Side-chain changes in a nanobody designed against CbpM

A loop glycine, with no side chain to shield its backbone, is the most distinctive residue of this site on the chaperone modulatory protein CbpM from Burkholderiales. Nearby helices present leucines and acidic side chains.

Target sequence: MAFSNPPSSVRRHFTVEAELLDRDALDIESLAHTCSVSAEWVVERVESGLLGAESEGGGRAAWRFTSTQVVRARRIARLERDMDANPELAALVSDLVEEVQALRRQLHGS

Starting nanobody (VHH): DVQLVESGGGLVQPGGSLRLSCAASESISSILVMAWYRQGPGEQRELVAVIRHLGSARYADSVKGRFTISRDNAKNMVYLLMSNLRPEDTAVYYCNRGSKEPWGQGTQVTVSS

A model of the two together, with the target as the first chain:
Amino acid sequence: MAFSNPPSSVRRHFTVEAELLDRDALDIESLAHTCSVSAEWVVERVESGLLGAESEGGGRAAWRFTSTQVVRARRIARLERDMDANPELAALVSDLVEEVQALRRQLHGS
Amino acid sequence: DVQLVESGGGLVQPGGSLRLSCAASESISSILVMAWYRQGPGEQRELVAVIRHLGSARYADSVKGRFTISRDNAKNMVYLLMSNLRPEDTAVYYCNRGSKEPWGQGTQVTVSS
């Protein structure tokens, strides 16, 4: 049975995370371009805890953003730009959207 | 302006534990982000742990699995439980609502080598 029926979610989880870090993870400049914002916009929101980043131990040059973090950053940027939300309000809305999405997944996954 | 006062630091041996406390002068129930930062000797201040209003927590890679942030909105307190401490955790620890002035005095944690 070759390939790969990975056990449960553990093996898939490792594989997806590794692939995201290798291929889909963005650095600060790439995230800023994707969100149509400045690199400083990104730094400010990571340092204030509104966005997460991976690999923070090497300073901001080492920050990488997974696909989930990119989606969140784009939502925050759009709320700020399109609805004139301040950054904390945009982050709160994004937290609520993420919570609703998680709850919907639980309903489908049951 | 919410004033935040850090406490609970001290001298501890490697492998030891400490719980840091952050007392707020006003209600924190409407504050989205509470976070712990640290600044080692000659280093820049760095984000260590974040807890947002819905209780989700995020940690710097260097402390994952060893540190736990929590908030008690009823008591206006934020905590950082630190376990399995290492010499590189030696720093002044600061509580803040998201990298905003003013910063408190901090609390010194020293892990003896």

Numbering is sequential along each chain and follows no antibody scheme. All structures and outcomes here are computed, with each verdict drawn from a predicted complex and none from an experiment.

Initially, binder V33, V50 and R52 surround that glycine, target G49, and binder Y37 hydrogen-bonds to the backbone of target E47. Binder L32 and L54 rest on the target helix spanning E88 to L96, while binder K64 and K100 form salt bridges with target E54 and E88, respectively. Every change is made in the binder, on the best design so far, called the template.

(1) L32W enlarges a CDR1 leucine that lies against target E88, A91 and L92. The variant underperforms the template in silico. Tryptophan keeps only the L92 contact, and binder R52 loses its hydrogen bond to target G49, suggesting that the bulky ring disturbs the neighbouring fit.

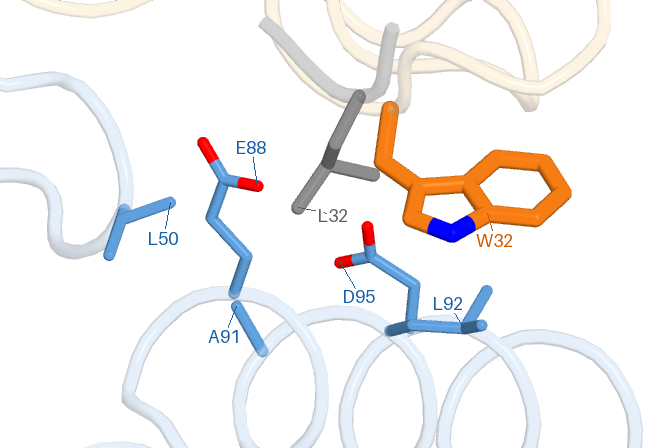
Binder change L32W, with the old side chain in gray, the new in orange and target L50, E88, A91, L92 and D95 in blue. Here and below, any dashes link polar atoms that lie close in one sampled model; some don't hold up in repeat predictions, and the text doesn't count them.

(2) R52G removes a CDR2 side chain that hydrogen-bonds to the target G49 backbone and lies against target D95 in a salt bridge, close to the like-charged target R72. Predicted binding is much weaker. Glycine holds no lasting contact. Binder R58 takes over the bond to G49, but this apparently cannot offset the loss at D95.

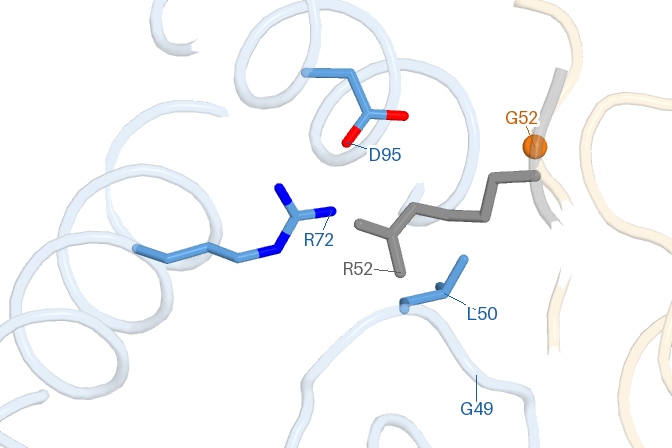
R52G with target G49, L50, R72 and D95.

(3) R52N puts a short, neutral amide in place of the arginine linking target G49 and D95. This variant underperforms in silico. Asparagine touches D95 and hydrogen-bonds to it, but offers neither the salt bridge nor the bond to G49, so it is probably only a partial substitute.

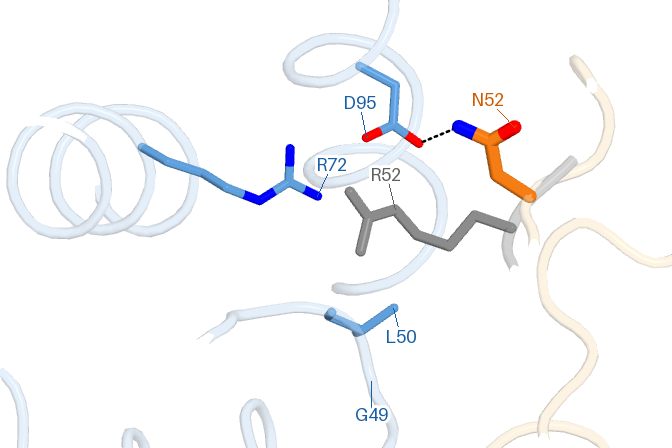
R52N with target G49, L50, R72 and D95.

(4) R97H alters a CDR3 arginine that only grazes target E88. The result is far weaker predicted binding. Histidine makes no steady contact, and losses elsewhere include the salt bridge from binder K64 to target E54. The arginine may support the overall pose or complement the acidic surface, since its direct contact explains little.

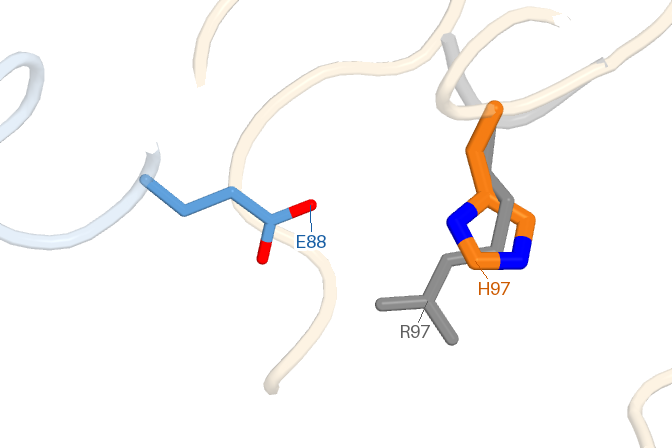
R97H beside target E88.

(5) R52L exchanges the arginine bonded to target G49 and D95 for a hydrophobic residue. It underperforms badly in silico, and no reliable complex is predicted. Leucine's side chain can form neither polar interaction, which is the likely cause.

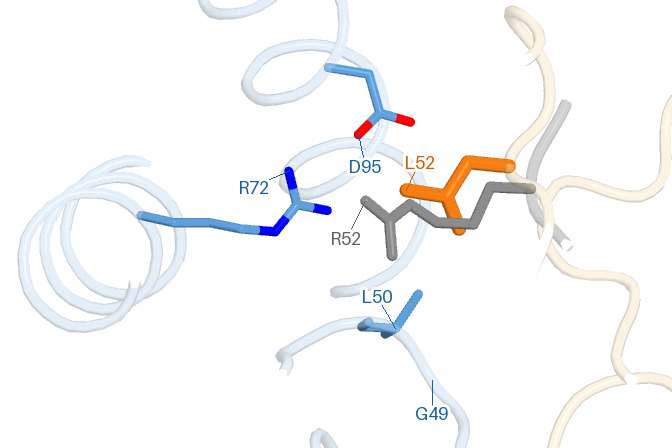
R52L with target G49, L50, R72 and D95.

(6) R52I+L54F+R58N changes three CDR2 residues: R52 engages target G49 and D95, L54 rests on target D95 and L96, and R58 lies against target G52. Predicted binding is much weaker, and the binder's placement is uncertain. Losing R52 is a plausible cause, although the changes are not separated here.

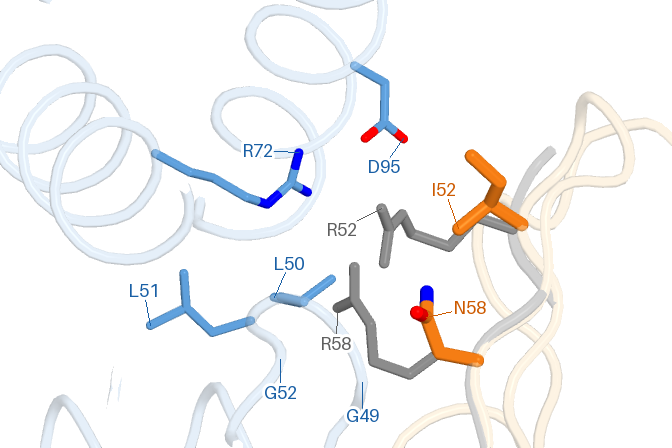
R52I and R58N, laid onto the template's pose, with target G49, L50, L51, G52, R72 and D95.

(7) G98I adds a branched side chain at a CDR3 glycine that brushes target E47 and S48. In silico, the variant underperforms by a wide margin. No dependable pose emerges. There may be too little room for isoleucine, or the loop may need a backbone shape that glycine adopts more easily.

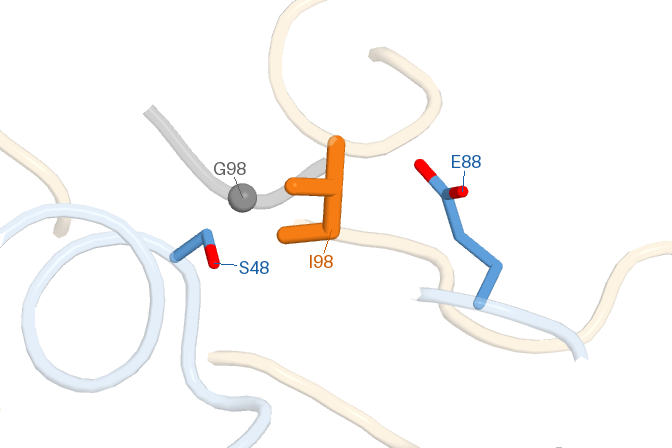
G98I with target S48 and E88.

(8) L32K introduces a positive charge where leucine meets target E88, A91 and L92. Predicted binding becomes far weaker. Lysine touches only E88 and forms no salt bridge with it. Despite the nearby acid, this position seems to need nonpolar contact with the helix.

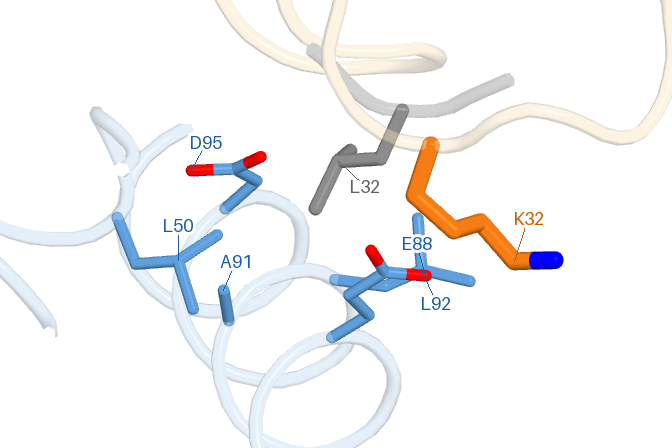
L32K with target L50, E88, A91, L92 and D95.

(9) H53L replaces a CDR2 histidine that has no persistent contact with the target. The variant outperforms the template in silico and takes its place. Leucine has no such contact either, so the interface does not explain the gain; an effect on loop shape is possible.

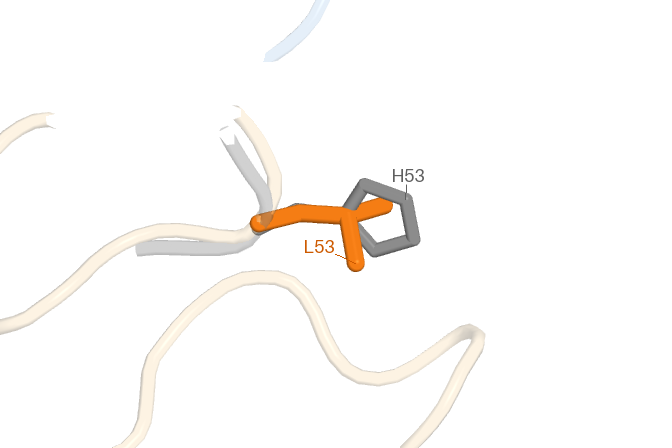
H53L, with no target residue close enough to draw.

(10) V33S makes a CDR1 residue smaller and polar where it lightly touches target S48, G49 and L50. Predicted binding is much weaker. Serine keeps the same marginal contacts, which leaves the loss unexplained, though valine may help support the surrounding binder residues.

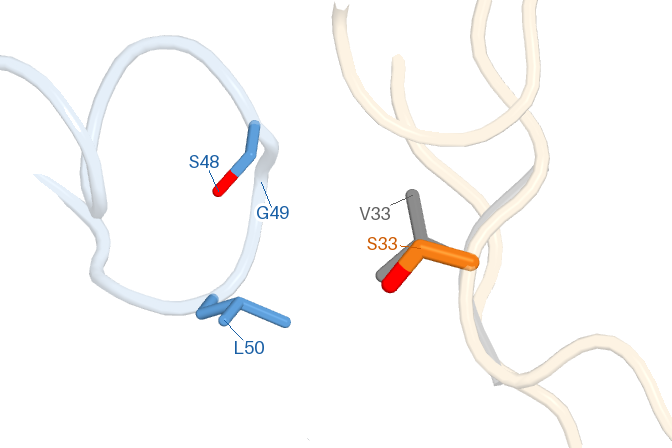
V33S with target S48, G49 and L50.

(11) S56P places proline at a CDR2 serine with no steady target contact. Predicted binding is stronger, and S56P joins H53L in the template. Proline also stays clear of the target. Its ring restricts the backbone and might hold CDR2 in a suitable shape.

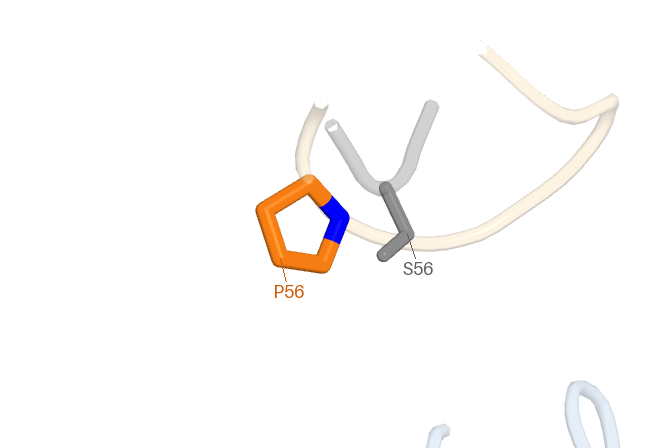
S56P, with no target residue close enough to draw.

(12) A57T enlarges the next CDR2 residue, which likewise lacks a lasting target contact. The variant performs about equally in silico, and the template is retained. Threonine gains no contact, while binder R58 loses a salt bridge it makes to target E54 in this template, suggesting that this pairing contributes little.

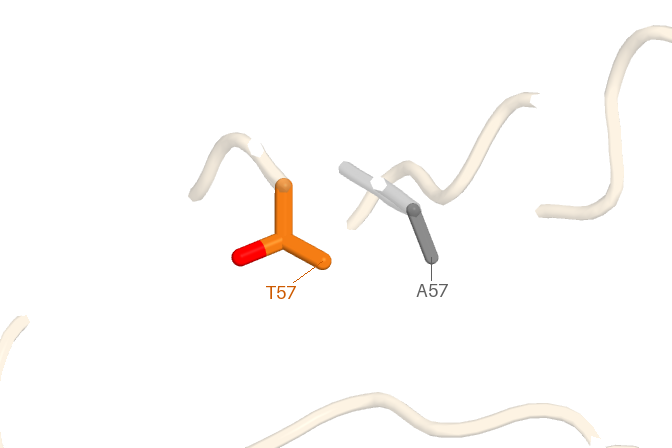
A57T, with no target residue close enough to draw.

(13) R52D reverses the charge of the residue joining target G49 and D95. Predicted binding is far weaker, with no trustworthy pose. Aspartate might in principle pair with target R72, but repulsion from D95 and the loss of arginine's bonds probably dominate.

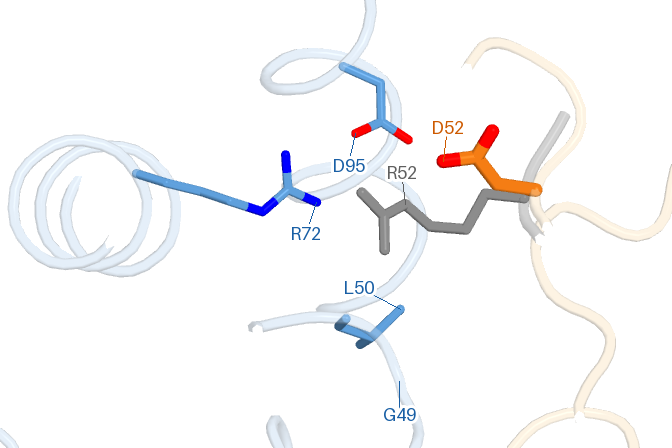
R52D, laid onto the template's pose, with target G49, L50, R72 and D95.

(14) R52D+L54K+R58T replaces the arginine at target G49 and D95, the leucine on target D95 and L96, and the arginine at target G52 and E54. The variant underperforms severely in silico and cannot be placed with confidence. R52D alone behaves similarly, so the added changes evidently fail to rescue it.

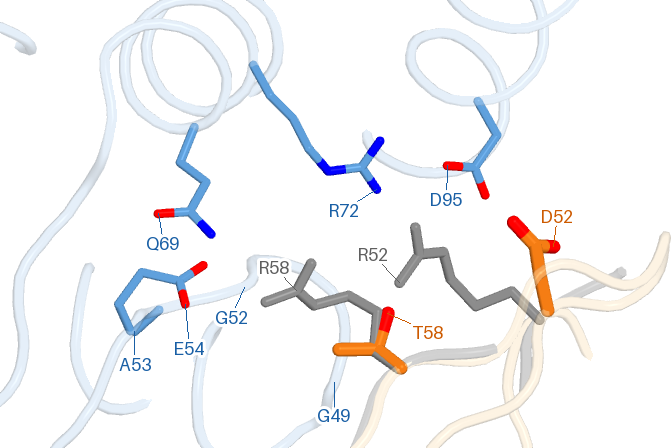
R52D and R58T, laid onto the template's pose, with target G49, G52, A53, E54, Q69, R72 and D95.

(15) L32V+R52K+S99T makes three conservative changes. In the template, L32 touches target E88 and L92, R52 links target G49 and D95, and S99 in CDR3 skims target E47 and S48. Predicted binding is weaker. Valine keeps leucine's contacts, threonine settles against E47, and lysine retains the D95 salt bridge without bonding to G49. Binder R58 picks up that bond and binder R97 pairs with target E88, but both salt bridges to target E54 disappear. The cost cannot be assigned to any one change.

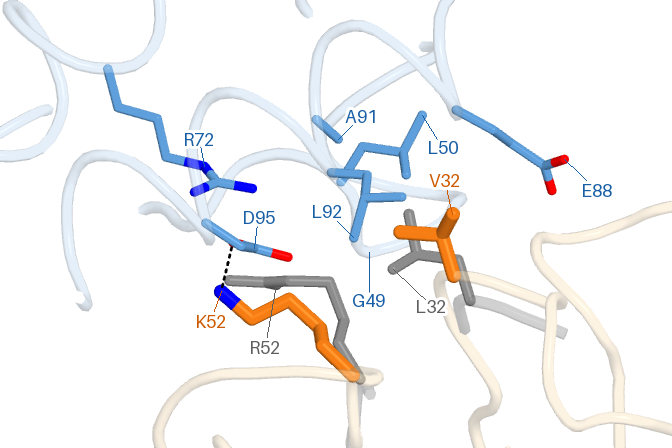
R52K and L32V with target G49, L50, R72, E88, A91, L92 and D95.

(16) L32M+A57T+R58N alters the leucine on target E88 and L92, an alanine without steady contact, and the arginine at target G52 and E54. This combination outperforms in silico and becomes the template. Methionine reaches target A91 as well as E88 and L92, binder L54 gains contact with L92, and neither T57 nor N58 of the binder engages the target. A flexible nonpolar chain may fit the helix more closely, but only A57T has been tested alone, so the credit stays with the set.

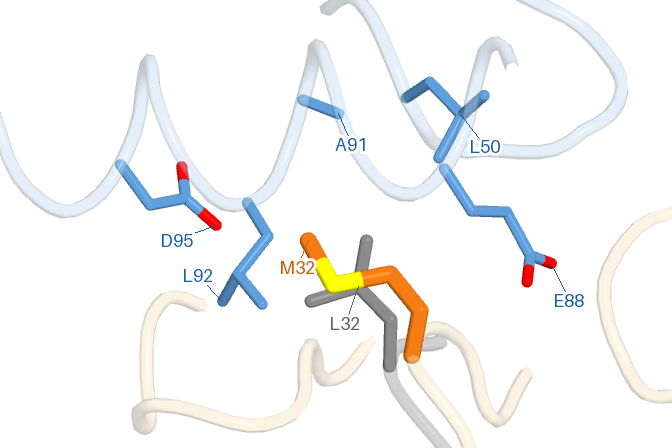
L32M with target L50, E88, A91, L92 and D95.

(17) M32L+R52N+N58R reverts the methionine on target E88, A91 and L92 and the non-contacting asparagine, and replaces the arginine at target G49 and D95. Much weaker predicted binding follows. Leucine keeps methionine's contacts, and binder R58 bonds to the G49 backbone and touches target G52. However, binder N52 offers D95 only a hydrogen bond, and binder K64 loses its salt bridge to target E54. Variant 3 suggests that R52N accounts for part of the decline.

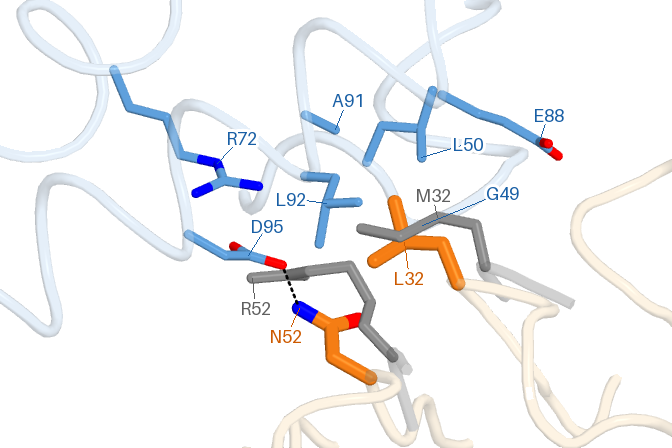
M32L and R52N with target G49, L50, R72, E88, A91, L92 and D95.

(18) S99R puts a long, positive side chain where serine only brushes target E47 and S48. Predicted binding is essentially unchanged, and the template stays. Arginine lies against E47 and forms a salt bridge, whose benefit may be offset by the cost of ordering and desolvating the charged groups.

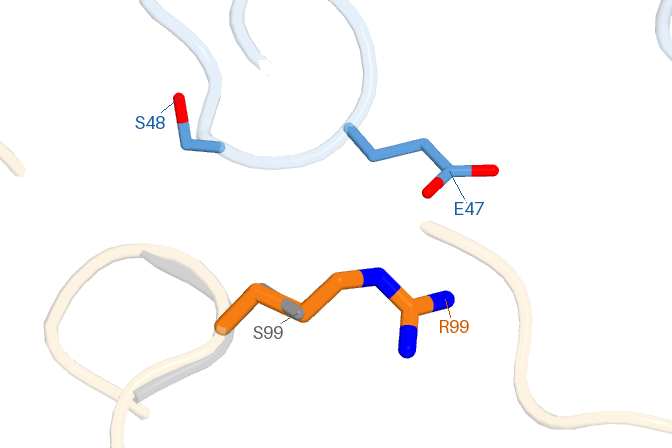
S99R, with the template laid onto the variant's pose, beside target E47 and S48.

(19) R52K keeps the positive charge of the arginine bonded to target G49 and D95. The variant underperforms in silico. Lysine preserves the D95 salt bridge, and binder L53 now touches target L92, but the bond to G49 is lost. Charge alone appears insufficient: arginine's broad guanidinium group can serve both partners more readily than lysine's single amine.

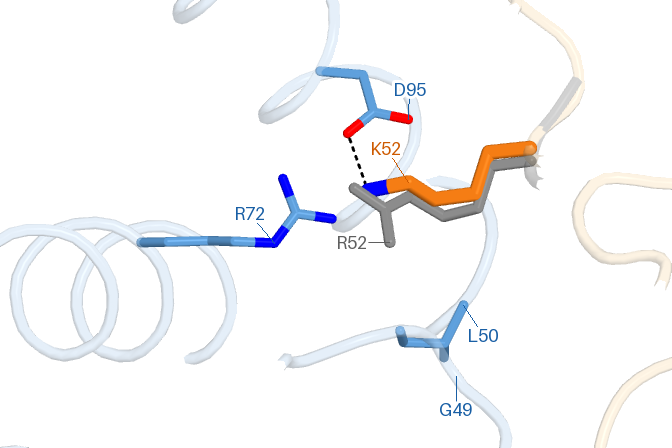
R52K with target G49, L50, R72 and D95.

The best design overall is variant 16, which carries L32M+H53L+S56P+A57T+R58N relative to the start. Its predicted binding is far stronger than that of the starting nanobody, and its interface is modelled with confidence.

Final sequence: DVQLVESGGGLVQPGGSLRLSCAASESISSIMVMAWYRQGPGEQRELVAVIRLLGPTNYADSVKGRFTISRDNAKNMVYLLMSNLRPEDTAVYYCNRGSKEPWGQGTQVTVSS

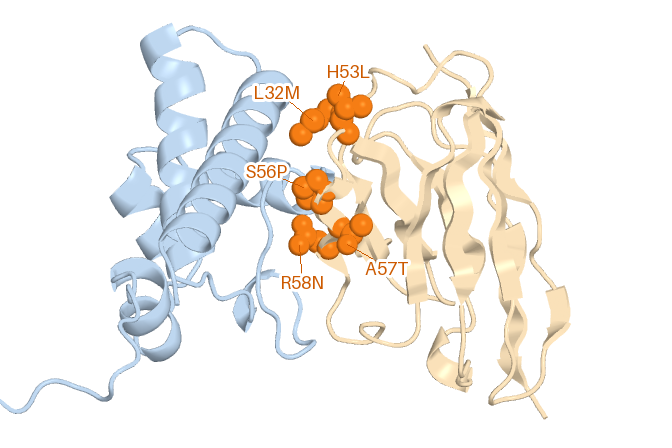
The whole final complex, with the target in pale blue, the binder in pale orange and side chains that differ from the start as orange spheres.

Against this target, the predictions favor arginine at binder position 52, spanning the target G49 backbone and D95 despite the nearby target R72. They favor a medium-sized nonpolar side chain at binder position 32, methionine or leucine, against target E88, A91 and L92. In the best design, binder L54 extends that patch over target L92 and L96. Binder Y37 and D61 bond to the backbones of target E47 and S55, binder V50 covers target G49, and binder K64 and K100 pair with target E54 and E88, although none of these supporting residues is varied alone.

The predictions also favor L53 and P56 in the binder's CDR2, away from direct contact, and the retention of binder V33, R97 and G98, however light their contacts look. An added salt bridge to target E47 brings no evident gain. The binder changes to avoid, by these predictions, are tryptophan or lysine at position 32, serine at 33, histidine at 97, isoleucine at 98 and every tested replacement of R52.